Q: The target is a DUF5615 domain-containing protein from Methanobrevibacter.

Target sequence: MVVFNMEFICPVLGEGDERDFIAIGHAENFKIAVFTDLDMYHEGCKYLGVSGYEPIKVSDKLFKDLAKKDDEFTGIIVNIHNEKKIINKEELERL

Starting nanobody, numbered sequentially: QVQLQESGGGLVQPGGSLRLSCAASGTRYVSLDKGWYRQAPGKERELVASIDGFRNTDYAESVEGRFTISRDNVKNTLYLQMNSLKPEDTAMYYCRDYVRNSWGQGTQVTVSS

Modelled complex:
């Protein structure tokens, strides 16, 4: 059986282990903004009014690990500028 | 967790202007949901202005048209431009990060002739 791994384009600021992600939401309920491809990334960053970020390819494993470490992280929001697909903690586990 | 440091307060005459800054550190997140609050002596802390991840802004009725909230995501810094200042704007001003529900220590703004 092939284990399915999803990859996302994630806006990041900074370098190495000190890279910062874009977070949206409130205490105990925030999500990280990600995109399905570079076109969506560029359109999405324009929509959010952010600049100076770099697109990096990350796997769903990063977000699964974050969900275990941080109770206030509640999922990812994919292509926030159009479809706005939310993948919550439980859905991340099934990927 | 996130540390917030306000600056830019001071003593100013009525009609003057100030620009407050709030620098965030100690976090792996650039929070897009932030706000400014203020508290005058003997009064409750009140929302002054907020900005969300969709760039929607909200202002207290008493400051609308005079104050402008903005952010610089590269510097992870929130700003409050305060114009046409009045004595009733005298207060301690606090920055809030909604993602982590964190507050700064505040910066004093005093508007007096």
């Amino acid at each position: 059986m092939v284990v399915f791994n999803m990859e996302f384009i994630c806006p990041v600021l900074g370098e190495g282990d000190e890279r910062d992600f874009i977070a949206i939401g409130h205490a105990e309920n925030f999500k990280i903004a990600v995109f399905t491809d570079l076109d969506m990334y560029h359109e999405g960053c324009k929509y959010l009014g952010v600049s100076g970020y770099e697109p990096i390819k990350v796997s769903d494993k990063l977000f699964k690990d974050l969900a275990k470490k941080d109770d206030e992280f509640t999922g990812i929001i994919v292509n926030i500028h159009n479809e706005k697909k939310i993948i919550n903690k439980e859905e991340l586990e099934r990927l | 967790q996130v540390q917030l440091q306000e600056s830019g307060g001071g003593l100013v005459q009525p009609g003057g202007s100030l620009r407050l800054s709030c620098a965030a550190s100690g976090t792996r997140y650039v929070s897009l949901d932030k706000g400014w609050y203020r508290q005058a002596p003997g009064k409750e802390r009140e929302l002054v202005a907020s900005i969300d991840g969709f760039r929607n802004t909200d202002y207290a009725e008493s400051v609308e048209g005079r104050f402008t909230i903005s952010r610089d995501n590269v510097k992870n810094t929130l700003y409050l431009q305060m114009n046409s200042l009045k004595p009733e704007d005298t207060a301690m001003y606090y920055c809030r990060d909604y993602v982590r529900n964190s507050w700064g220590q505040g910066t004093q703004v005093t508007v007096s002739s």

A: All structures and outcomes here are computed predictions, with no binding measurements behind them.

Q: The first step is F54Y in the binder's CDR2, where Phe54 rests against the target's Tyr47 and Ile80. What happens?

A: It outperforms the starting design in silico and becomes the baseline. Tyr54 keeps the Ile80 contact but not the one with Tyr47, so the contacts leave the gain unexplained.

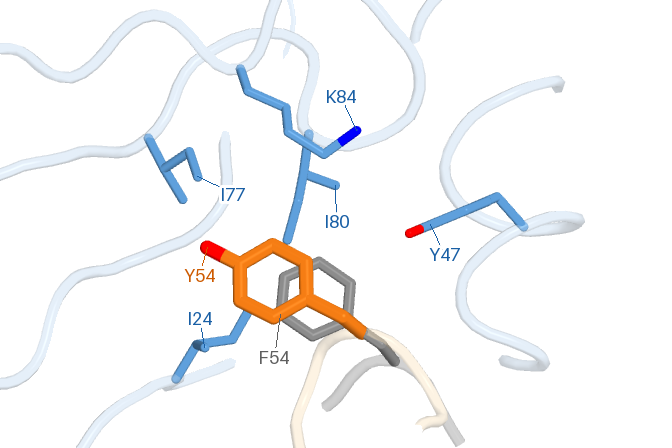
F54Y near the target's Tyr47 and Ile80, with the old side chain gray, the new one orange and target residues blue. The close-ups each come from a single predicted structure, whose polar contacts are dashed; some don't hold up in repeat predictions, and the text doesn't count them.

Q: What about S31W with L32E in CDR1? Ser31 grazes the target's Ala23, while Leu32 sits against Ile22, Ile24 and Leu48 and shares a backbone hydrogen bond with Ala23.

A: The pair comes out far behind, with no reliable predicted pose, and is dropped. Burying a charge among hydrophobic residues could be costly, as could tryptophan's bulk, but the effects cannot be separated.

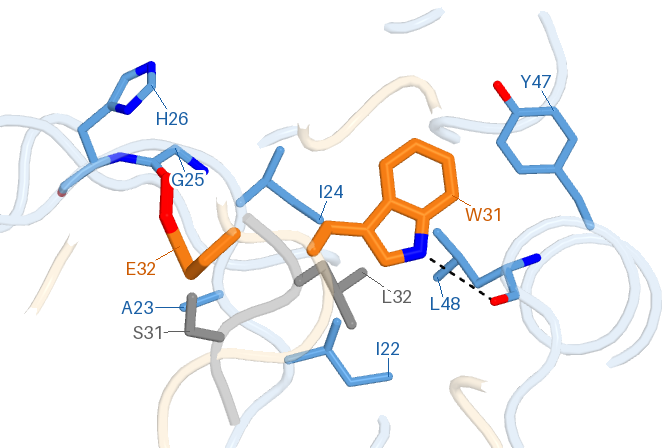
S31W and L32E beside the target's Ile22, Ala23, Ile24 and Leu48.

Q: And V30N? Val30 in CDR1 forms backbone hydrogen bonds with the target's Phe21 and Ala23.

A: Predicted binding is reduced, so valine stays. Asn30 keeps those bonds and adds packing and a hydrogen bond with the target's Tyr53. Possibly that does not repay stripping water from a polar amide.

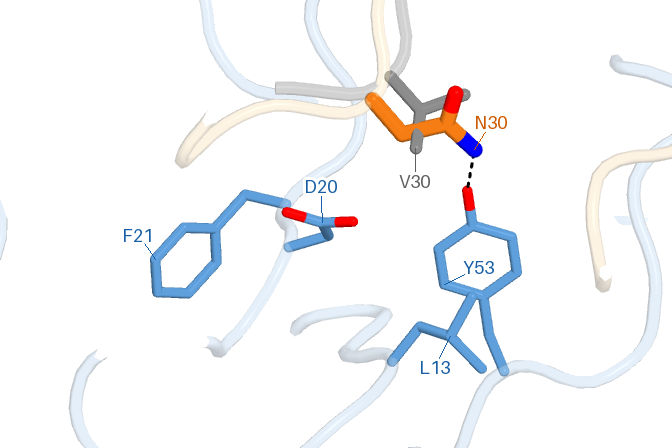
V30N with the target's Leu13, Phe21 and Tyr53.

Q: Arg55 in CDR2 hydrogen-bonds to the backbone of the target's Tyr47. How does R55K fare?

A: Predicted binding is about unchanged, and the baseline stands. Lys55 loses that bond and only brushes the target's Leu48 and Gly49, suggesting the bond contributes little.

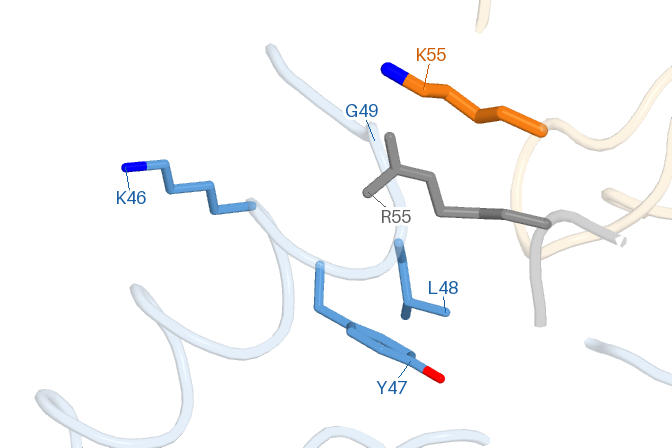
R55K near the target's Tyr47, Leu48 and Gly49.

Q: What if R55M replaces that same hydrogen-bonding arginine?

A: It comes out roughly level in the prediction and is not kept. Met55 leans on the target's Leu48 instead, so positive charge seems dispensable here.

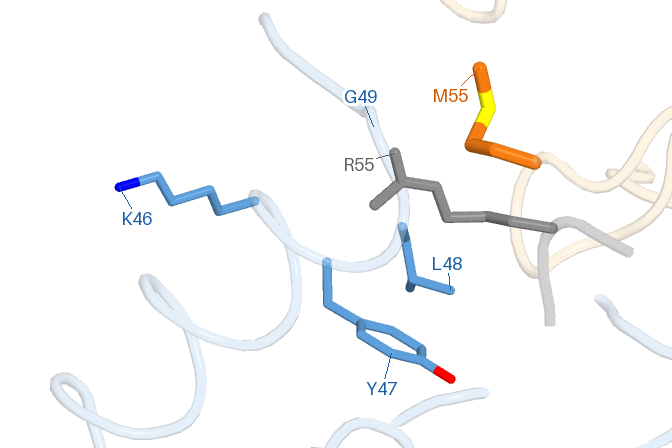
R55M near the target's Tyr47 and Leu48.

Q: Next is R55Y with N101Y. Arg55 has its Tyr47 bond, and Asn101 in CDR3 lightly touches the target's Ala27.

A: This underperforms badly in silico and is discarded. No dependable pose emerges, and although a bulky ring may fit poorly at either site, neither edit can be singled out.

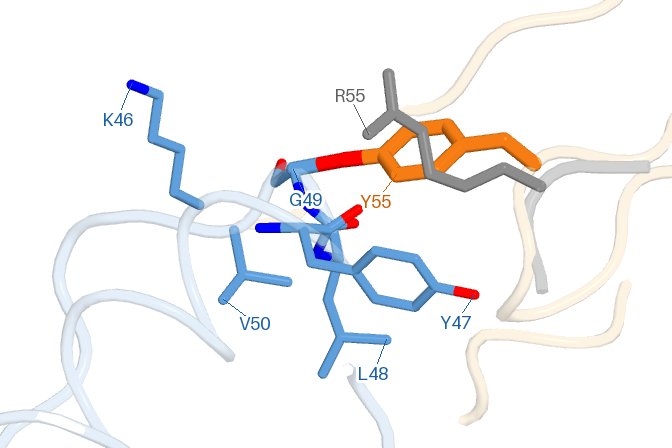
R55Y with the target's Tyr47, Leu48 and Gly49.

Q: Gly53 in CDR2 just skims the target's Ile24 and Leu48. What does G53F do?

A: Predicted binding is essentially unchanged, so glycine remains. Phe53 nestles against the target's Ile24, Tyr47, Leu48 and Ile80, and binder residues 32, 71 and 73 gain contacts. However, the binder's Tyr54 loses Ile80, so gains and losses may cancel.

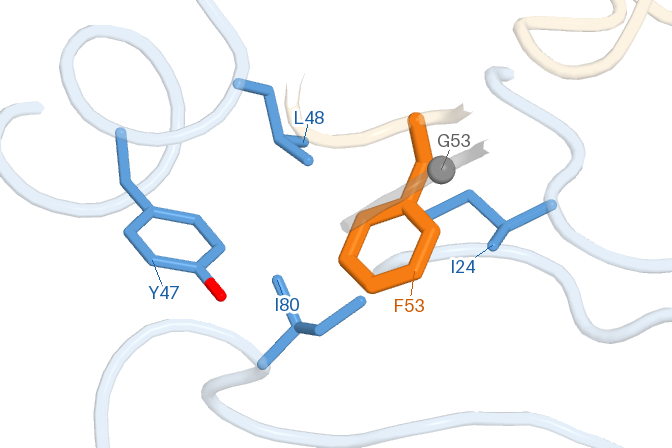
G53F among the target's Ile24, Tyr47, Leu48 and Ile80.

Q: How about L32Y, at the leucine that meets the target's Ile22, Ile24 and Leu48 and bonds to Ala23's backbone?

A: It falls far behind in the prediction, and leucine stays. The complex has no trustworthy pose, perhaps because tyrosine is too large for this hydrophobic spot.

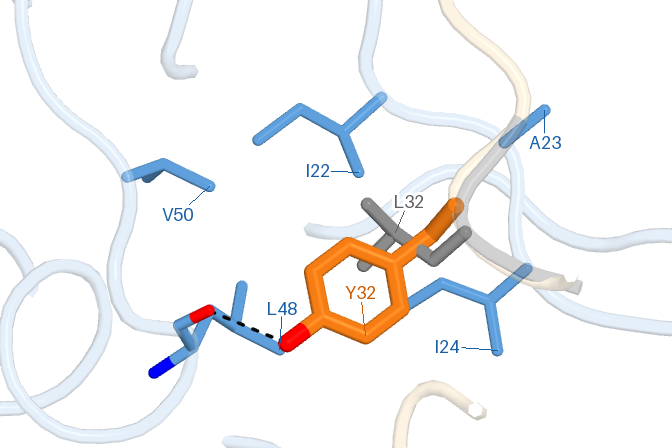
L32Y facing the target's Ile22, Ile24 and Leu48.

Q: Now R28G in CDR1. Arg28 lies against the target's Glu18 and hydrogen-bonds to the backbones of Asp17, Arg19 and Phe21.

A: Predicted binding is improved, making this the baseline. Gly28 only grazes the target's Arg19, Asp20 and Phe21, but the binder's Arg55 now packs against Tyr47 and its framework Asn73 bonds to Leu48's backbone. Glycine's flexibility may let the nanobody settle more comfortably.

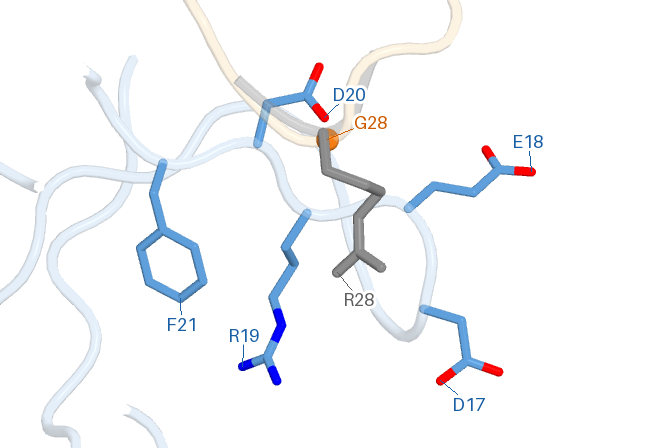
R28G along the target's Asp17 to Phe21.

Q: Its neighbor Thr27 has no lasting contact with the target. What comes of T27H?

A: It comes out ahead in the prediction and joins the baseline. His27 rests on the target's Glu18 and hydrogen-bonds to both its side chain and backbone. The imidazole probably supplies the reach and hydrogen-bond donor this acidic loop needs.

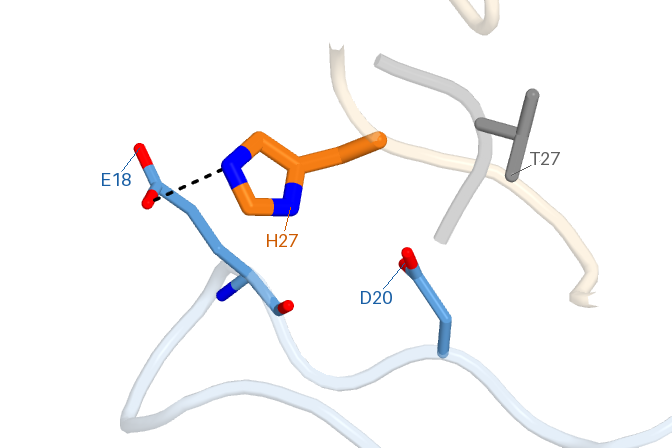
T27H near the target's Glu18 and Asp20, with the old binder laid onto the new pose.

Q: What about R100N with N101D in CDR3? Arg100 makes no steady contact in this baseline, and Asn101 brushes the target's Ala27.

A: Together they outperform the baseline in silico, and both are carried forward. Asn100 also lacks a steady contact, while Asp101 packs against Ala27. That small difference hardly explains the gain, and neither edit can be credited alone.

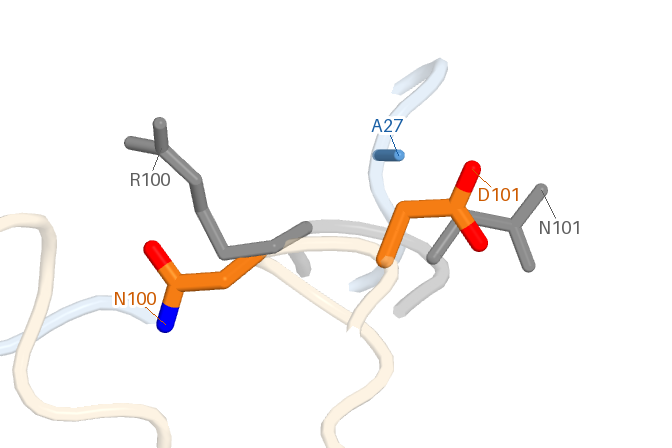
R100N and N101D near the target's Ala27.

Q: Tyr98 in CDR3 lies against the target's His26 and shares a backbone hydrogen bond with Ala27. And with Y98R?

A: Predicted binding is sharply reduced, so tyrosine stays. Arg98 keeps both contacts and adds a hydrogen bond to His26, while the binder's His27 loses its bond to Glu18's backbone. An aromatic ring may suit His26 better than a flexible, charged chain.

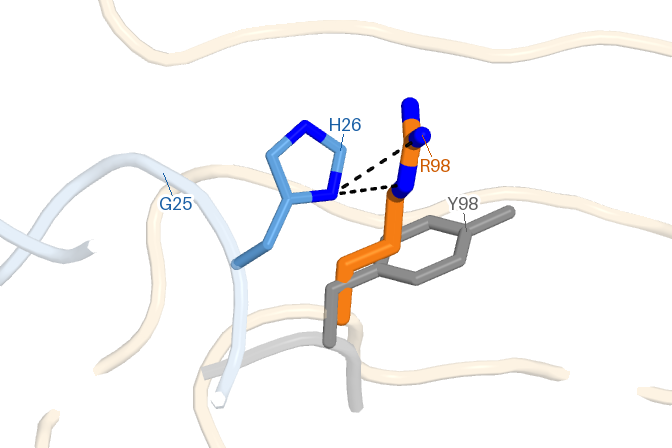
Y98R beside the target's Gly25 and His26.

Q: Leu32 now packs against the target's Ile22 and Ile24, with its backbone bonded to Ala23. What does L32I do?

A: It underperforms in silico and is set aside. Ile32 retains those contacts and adds the target's Leu48. Elsewhere contacts are reshuffled: the binder's His27 trades Glu18's backbone for Asp20, and its Asn73 loses Leu48 and Val50. Branching nearer the backbone may shift the fit.

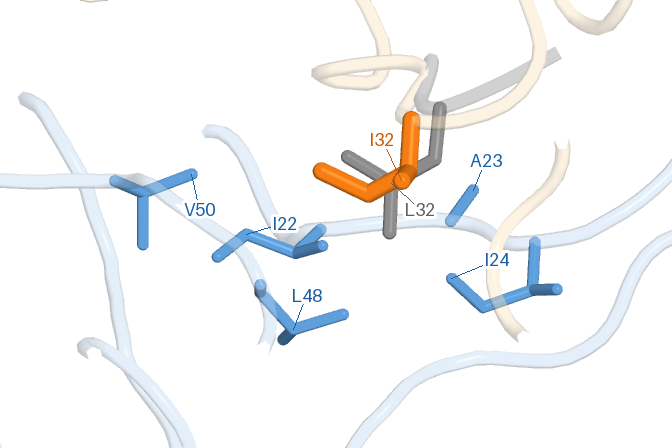
L32I with the target's Ile22, Ile24, Leu48 and Val50.

Q: And V30F? Besides its backbone bonds, Val30 now touches the target's Leu13, Ile22 and Tyr53.

A: It comes out far behind in the prediction, and valine remains. Phe30 keeps the backbone bonds but swaps the target's Leu13 for Val50. The binder's Val74 loses Val50, and its Asn73 and His27 lose bonds to Tyr53 and Glu18's backbone, respectively. The ring probably crowds a site suited to something small and nonpolar.

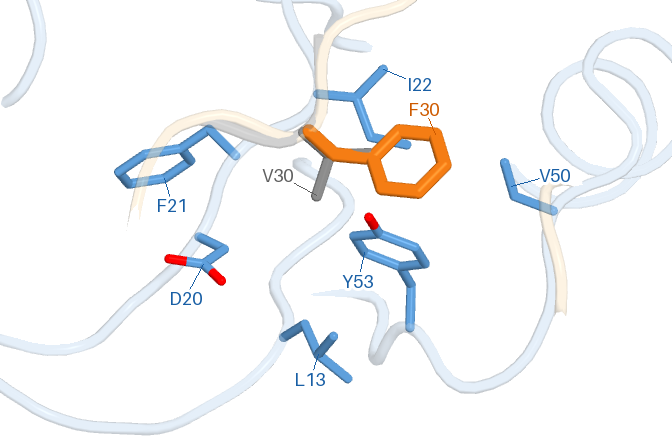
V30F among the target's Leu13, Ile22, Val50 and Tyr53.

Q: Asp101 rests on the target's Ala27. How does D101M compare?

A: Predicted binding is reduced, so aspartate is retained. Met101 still touches Ala27, and the binder's Val74 gains Ser51, but its Tyr54 and Val99 lose Ile24 and its His27 loses Glu18's backbone. The local contact does not explain those shifts.

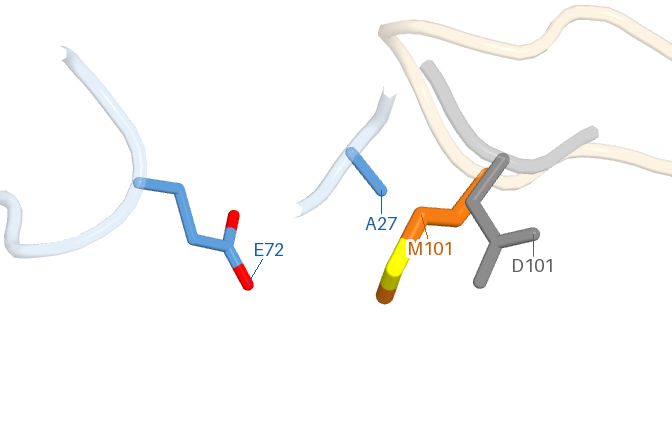
D101M near the target's Ala27 and Glu72.

Q: What about D33E in CDR1? Asp33 packs against the target's Ile24 and Gly25 and hydrogen-bonds to Gly25's backbone.

A: It underperforms by a wide margin in silico and is dropped. Glu33 makes the same contacts, though the binder's His27 again loses Glu18's backbone. The extra methylene may strain the fit, but the contacts say little about why the drop is so large.

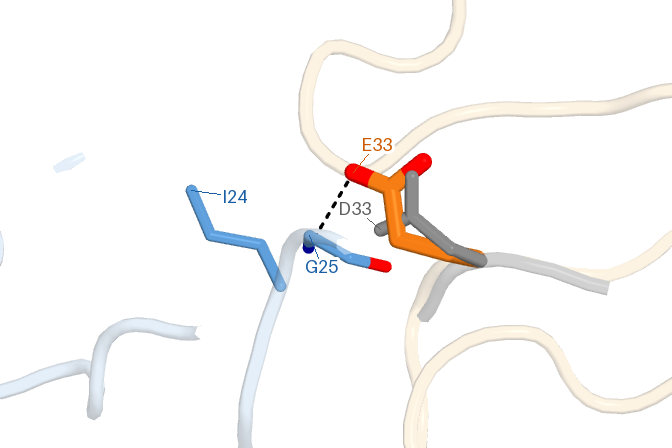
D33E beside the target's Ile24 and Gly25.

Q: Which design is best overall?

A: The one carrying T27H, R28G, F54Y, R100N and N101D. It comes out far ahead of the start in the prediction, with a confidently modelled interface.

Its sequence: QVQLQESGGGLVQPGGSLRLSCAASGHGYVSLDKGWYRQAPGKERELVASIDGYRNTDYAESVEGRFTISRDNVKNTLYLQMNSLKPEDTAMYYCRDYVNDSWGQGTQVTVSS

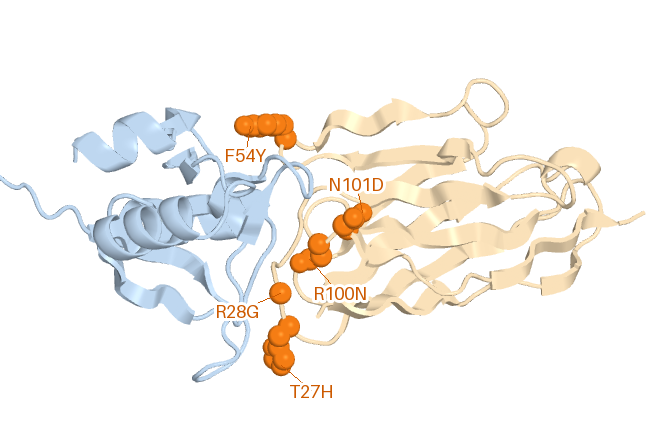
The final complex, with the target pale blue, the binder pale orange and changed side chains as orange spheres.

Q: What does this target want from a binder?

A: The predictions favor a CDR1 that pairs its backbone with the target's Phe21 and Ala23, with closely fitted side chains: compact, nonpolar Val30, Leu32 against Ile22 and Ile24, and short Asp33 at Gly25. They also favor His27 bonding to the target's Glu18, next to a flexible Gly28.

Among the binder's aromatics, they prefer Tyr54 against the target's Ile24, Ile77, Ile80 and Lys84, and Tyr98 against His26. The binder's Tyr29 and Val99 cover the target's Ala23 and Phe30, though neither is varied. Asn100 and Asp101 are favored as a pair, while position 53 tolerates phenylalanine and 55 lysine or methionine.

The predictions argue against large rings at binder positions 30 and 32, asparagine at 30, arginine at 98 and methionine at 101. Even conservative edits such as L32I and D33E fare worse, and added contacts alone do not ensure better predicted binding.